# Designing a minibinder against a flavodoxin domain-containing protein from Cytophagia

Target sequence: MKTLIAYCSRHGSAEKIAHLLYLEIEHGPVRLLDLSHESFPENLQGYDQVIIGGSIHFGQIQSSVKKFCNHFSPELMNKRLGLFMCYMMEDKAQEEFENAFPEDLRNHADALGYFGGELLIDKMNFLEKFIVKKLMQENEPIFNLDEVEVDSFINKMNL

Starting binder sequence: SEREIQRRFLNAFLEFLVRSFNATSDPRTREAIRRFARELLKIAIRRSLEPDPEIYRAVFEILP

Here is the predicted structure of the unmutated complex.
Amino acid sequence: MKTLIAYCSRHGSAEKIAHLLYLEIEHGPVRLLDLSHESFPENLQGYDQVIIGGSIHFGQIQSSVKKFCNHFSPELMNKRLGLFMCYMMEDKAQEEFENAFPEDLRNHADALGYFGGELLIDKMNFLEKFIVKKLMQENEPIFNLDEVEVDSFINKMNL
Amino acid sequence: SEREIQRRFLNAFLEFLVRSFNATSDPRTREAIRRFARELLKIAIRRSLEPDPEIYRAVFEILP
């Protein structure tokens, strides 16, 4: 089984998920495709499985993720498909997922991953922001991975 | 600071694995090191205990 993991990441969370999924797949070749820095492949021939993900910023997934899905939509309908997003503490995760990925792909996908895990600094008061910024002086965003959601996604994709 | 101690051990152990990989030409030893590094990185990512960026990159360079 050959897998493509196509992702776009602004603050590292989608990249961490993509890397974790790469490390979980022990059998068959896996290609990581960073949509921020790499051009689209000519086609998806040879891939049996495709995983696509990104992060939500201001209610929207990155445009490169949307472009990738739209560009390859017919081919993706013939693949094992996983779709994921990383969101902040917003109760609109379902709406944001539906805005991020076309309905036909969402209905076809074998797994849909809603990976909230970053603490939403913007919802903290001033004192909380100050404390967190002192902790983050090591230049790491706060990221709390929801292992239950990740394990569910892995199981549904049979990785 | 238990988390900080864990992160320091993670960095030191991963760095040791990369150096050990580069110091041997034995394919079986190299594959064993890759397997340990893979499992340790999975654990670290799941616990949000990410190694220093340079060490993280170096580990990915020895993976297939």

Every structure and every effect on binding described here is a computed prediction, not a measurement.

## Helix 2, the loop beyond it and helix 1

What does R46→N do in the binder's second helix? Predicted affinity decreases sharply, so the starting design remains the incumbent. The arginine lies against the target's L20 and L145 and forms salt bridges with its E24, E147 and D151. With asparagine, the binder cannot be placed reliably. A short, neutral side chain probably has neither the reach nor the charge for this acidic cluster.

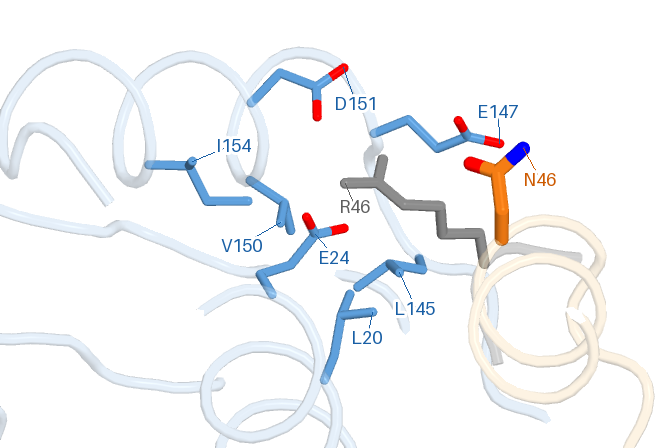
R46→N, overlaid on the earlier pose near the target's E24, E147 and D151, with the old side chain gray, the new one orange and target residues blue. In every panel, a dashed line is a polar contact in that particular model; the text goes by what most predictions agree on, which may be fewer bonds.

What about reversing a charge in the binder's loop with E50→R? Predicted affinity is essentially unchanged, and the incumbent stays. A salt bridge to the target's K16 gives way to two positive charges close together, which suggests the bridge contributes little overall.

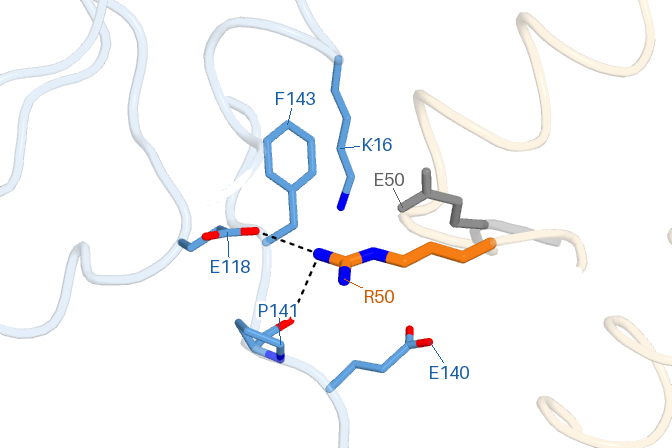
E50→R beside the target's K16, E118 and E140.

Does R7→E, in the binder's first helix, make a difference? Predicted affinity holds steady, and the swap is dropped. The arginine only grazes the target's E140, and the glutamate makes no lasting contact.

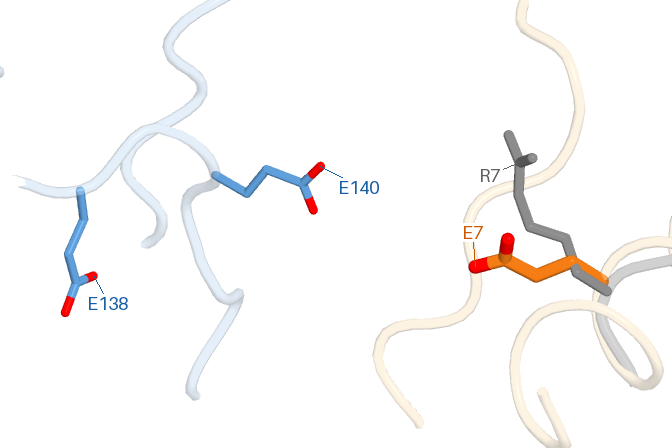
R7→E near the target's E138 and E140.

How does the binder fare with E50→N? Predicted affinity increases, and this design becomes the incumbent. A hydrogen bond to the target's K16 replaces the salt bridge, and the binder's I45 now rests against K16 too. Since glutamate and arginine perform alike, the benefit may come from a shorter, neutral side chain that lets this region settle closer.

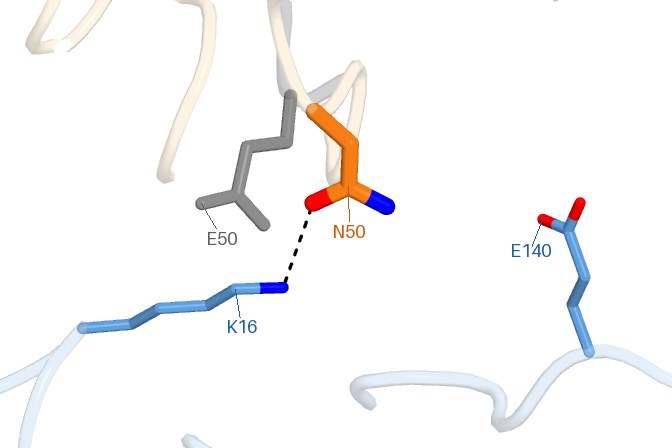
E50→N with the target's K16 and E140.

What follows from S48→H, in the same loop? Predicted affinity stays about level, so serine remains. Its hydrogen bond to the backbone of the target's F143 is traded for histidine's contacts with E118 and L145, apparently an even exchange.

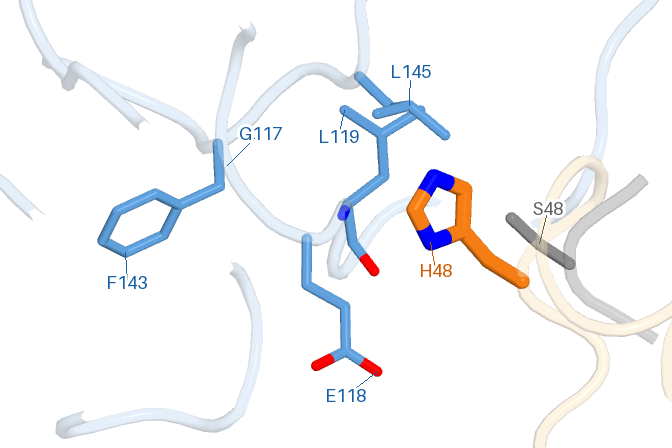
S48→H among the target's E118, F143 and L145.

## Helix 3 and neighbouring helix 2

Does shortening a side chain in the binder's third helix, with E61→D, matter? The round leaves predicted affinity much as it was, and the incumbent stands. Neither acid makes sustained contact with the target.

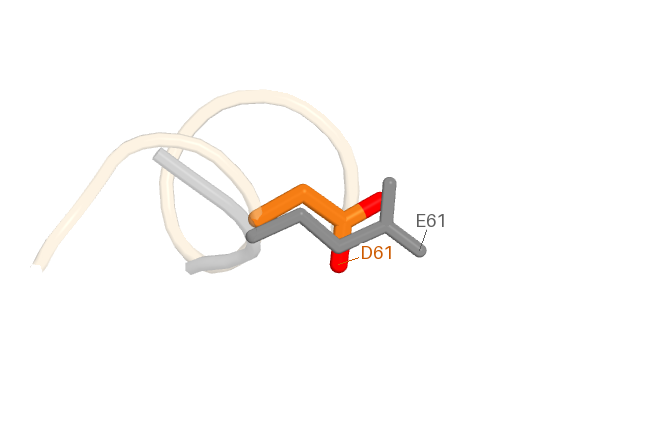
E61→D, with no target residue close enough to draw.

What happens with K42→R, in the binder's second helix? There is a large decrease in predicted affinity, and lysine stays. It lies along the target's L20, L23 and E24 and forms a salt bridge with E24, whereas the arginine variant has no dependable placement. The charge is the same, so shape is the likelier cause: arginine's broad, flat tip may not fit where lysine does.

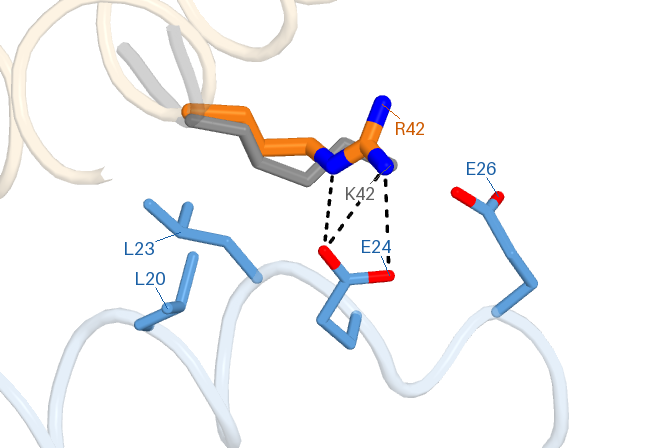
K42→R near the target's L20, L23, E24 and E26.

And E54→R, a charge reversal in the binder's third helix? Predicted affinity hardly moves, and the swap is set aside. Neither side chain engages the target, which probably explains the indifference to charge.

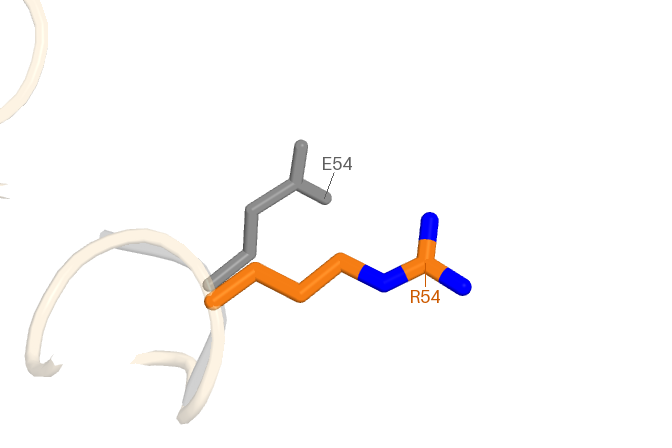
E54→R, with no target residue in drawing range.

What comes of Y56→Q, further along that helix? Predicted affinity decreases, so the incumbent keeps tyrosine. Both side chains hydrogen-bond to the target's H19, but only tyrosine also presses against it. Elsewhere, the binder's R38 and F60 gain contacts with the target's E26 and L23, respectively, while its R46 stops packing against the target's E147 and its P64 loses a backbone hydrogen bond to the target's Y22. The ring seems to provide support that a hydrogen bond alone cannot.

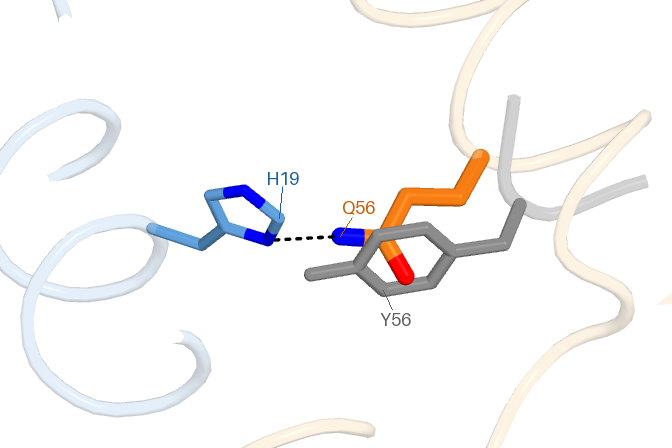
Y56→Q beside the target's H19.

How does P64→R, at the binder's C-terminus, turn out? Predicted affinity increases substantially, making this the new incumbent. Proline's backbone hydrogen bond to the target's Y22 disappears, and arginine merely brushes that residue. However, the binder's F60 now reaches the target's L23 and L32, and the binder's L63 also meets L23. The gain looks indirect: removing the rigid proline may let the end of helix 3 seat its hydrophobic side chains better.

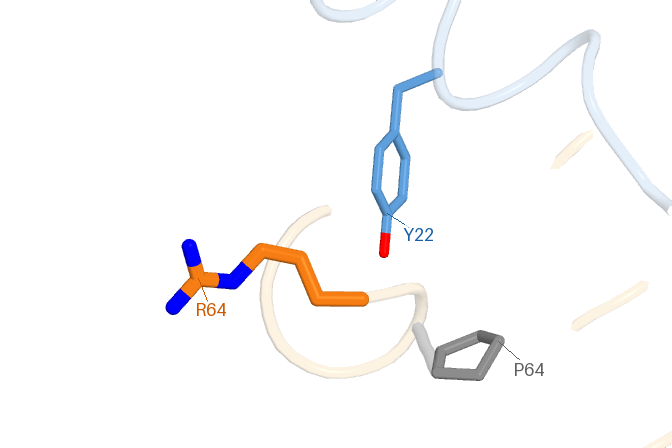
P64→R near the target's Y22, with the old binder overlaid on the new pose.

## The loop, helix 3 and the flanking helices

What does the binder's loop make of S48→W? Predicted affinity increases, and the tryptophan design takes over as incumbent. By this stage, serine only skims the target's E118, N144 and L145. Tryptophan nestles against the target's S13, K16, I17 and L145. Its large double ring plausibly covers nonpolar surface that neither serine nor histidine can span.

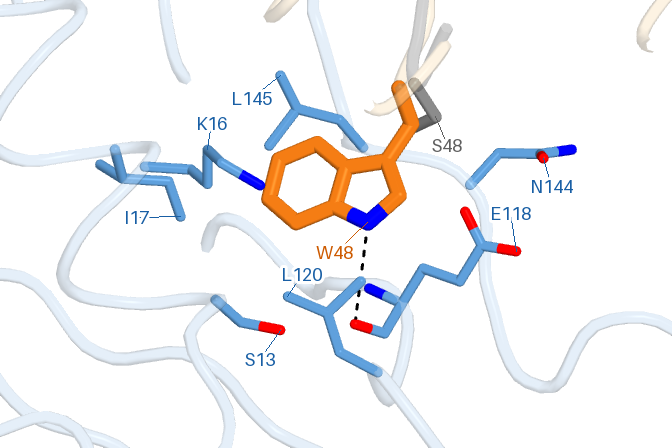
S48→W among the target's S13, K16, I17 and L145.

What does the same side chain do in the binder's third helix, as L63→W? Here predicted affinity decreases, and leucine is retained. Tryptophan keeps leucine's contact with the target's L23 and adds Y22. The binder's R38 also gains a salt bridge to the target's E26, and its I45 meets the target's H19. These added contacts do not explain the decline, though the bulky ring may fit awkwardly.

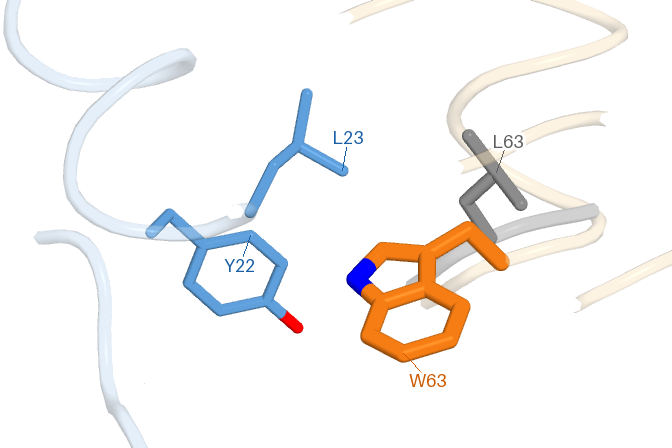
L63→W beside the target's Y22 and L23.

Does trimming that helix with V59→A have an effect? Predicted affinity is about the same, and the incumbent carries on. Neither residue holds a contact with the target, and a new one between the binder's I45 and the target's H19 brings no evident benefit.

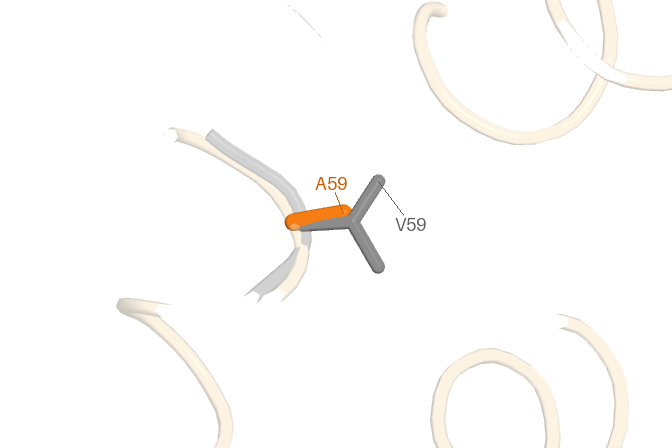
V59→A, with no target residue near enough to show.

What about R3→K, near the binder's N-terminus? No real change in predicted affinity follows, so arginine stays. The swap preserves the charge, and neither side chain touches the target consistently.

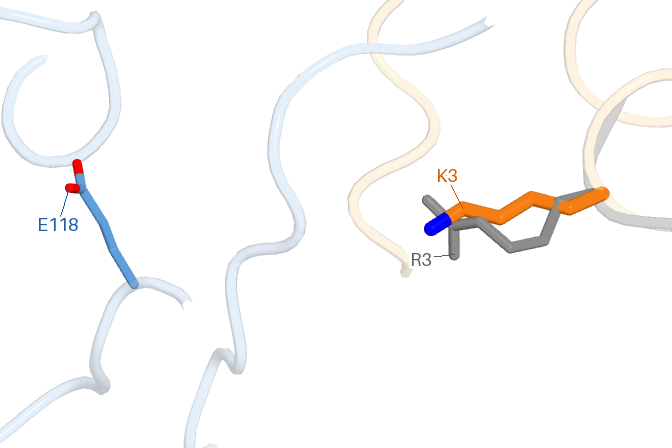
R3→K with the target's E118.

How does exchanging one ring for another, with F60→H in the binder's third helix, play out? Predicted affinity decreases steeply, and the swap is discarded. Phenylalanine sits against the target's H19, Y22, L23 and L32. Histidine manages only a glancing contact with H19, and the binder's L63 loses the target's L23 as well. This largely hydrophobic patch appears poorly suited to a smaller, more polar ring.

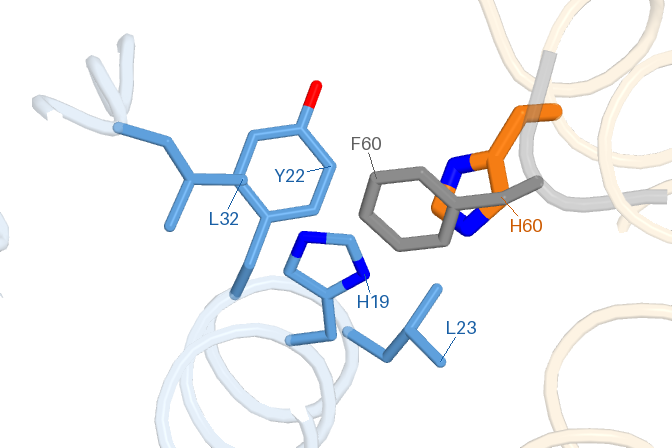
F60→H facing the target's H19, Y22, L23 and L32.

What is the effect of R38→V, in the binder's second helix? The round ends with a decrease in predicted affinity, leaving the incumbent in place. Both side chains touch the target's L23, but valine cannot make arginine's hydrogen bond to that residue's backbone. The binder's L63 also loses L23, while its R3 gains a salt bridge to the target's E140. The hydrogen bond probably helps hold the binder in position around L23.

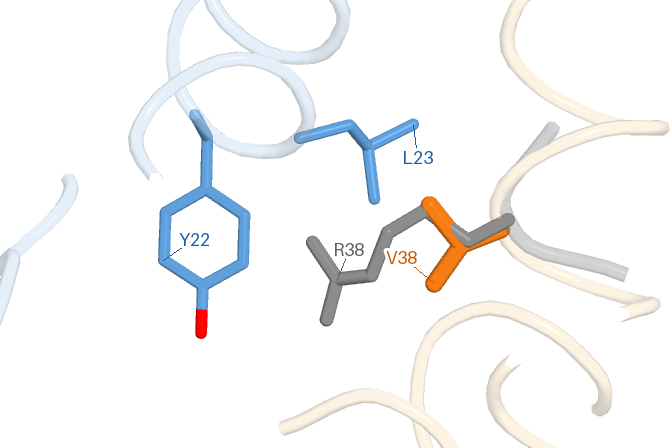
R38→V near the target's Y22 and L23.

What does W48→H do in the binder's loop? Predicted affinity decreases, so tryptophan stays. Histidine touches the target's N144 and L145 and hydrogen-bonds to the backbone of L145, but gives up S13, K16 and I17. Together with the earlier round in which histidine only matched serine, this suggests that broad coverage matters more here than a hydrogen bond.

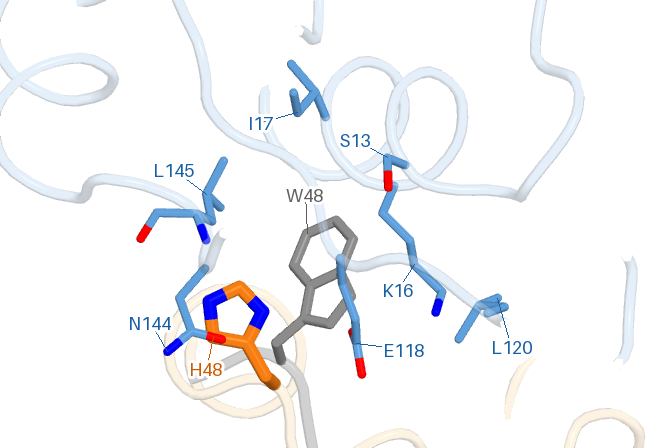
W48→H among the target's S13, K16, I17, N144 and L145.

## The interface as a whole

The best design carries S48→W/E50→N/P64→R. Its predicted affinity is far higher than the starting design's, and its interface is modelled with confidence.

Final binder sequence: SEREIQRRFLNAFLEFLVRSFNATSDPRTREAIRRFARELLKIAIRRWLNPDPEIYRAVFEILR

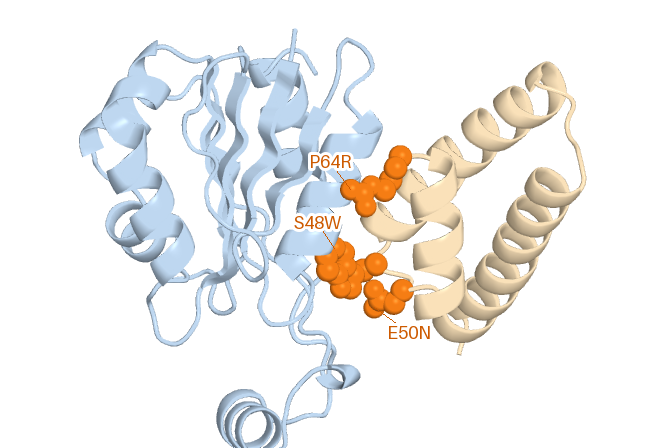
The whole final complex, with the target pale blue, the binder pale orange and side chains that differ from the start as orange spheres.

Along the binder's second helix, the predictions favor long, basic side chains of particular shapes: R46 for the target's E24, E147 and D151, K42 for its L20, L23 and E24, and R38 for the backbone of its L23. The binder's L41 and I45 add hydrophobic contact with the target's L23 and L20, respectively, though neither was varied.

In the binder's loop, they favor a large aromatic residue, W48, spanning the target's S13, K16, I17 and L145, and a short, neutral hydrogen-bonder, N50, beside the target's K16. In helix 3, they favor the binder's Y56 against the target's H19, its F60 across the target's H19, Y22, L23 and L32, and its L63 against the target's L23. At the binder's end, arginine is preferred to proline, probably for the packing it permits nearby.

The swaps tried at binder positions 3, 7, 54, 59 and 61 make little predicted difference. The predictions argue against shortening and neutralizing the binder's R38 or R46, replacing its K42 even with arginine, enlarging its L63 to tryptophan, or exchanging its W48, Y56 or F60 for smaller polar side chains.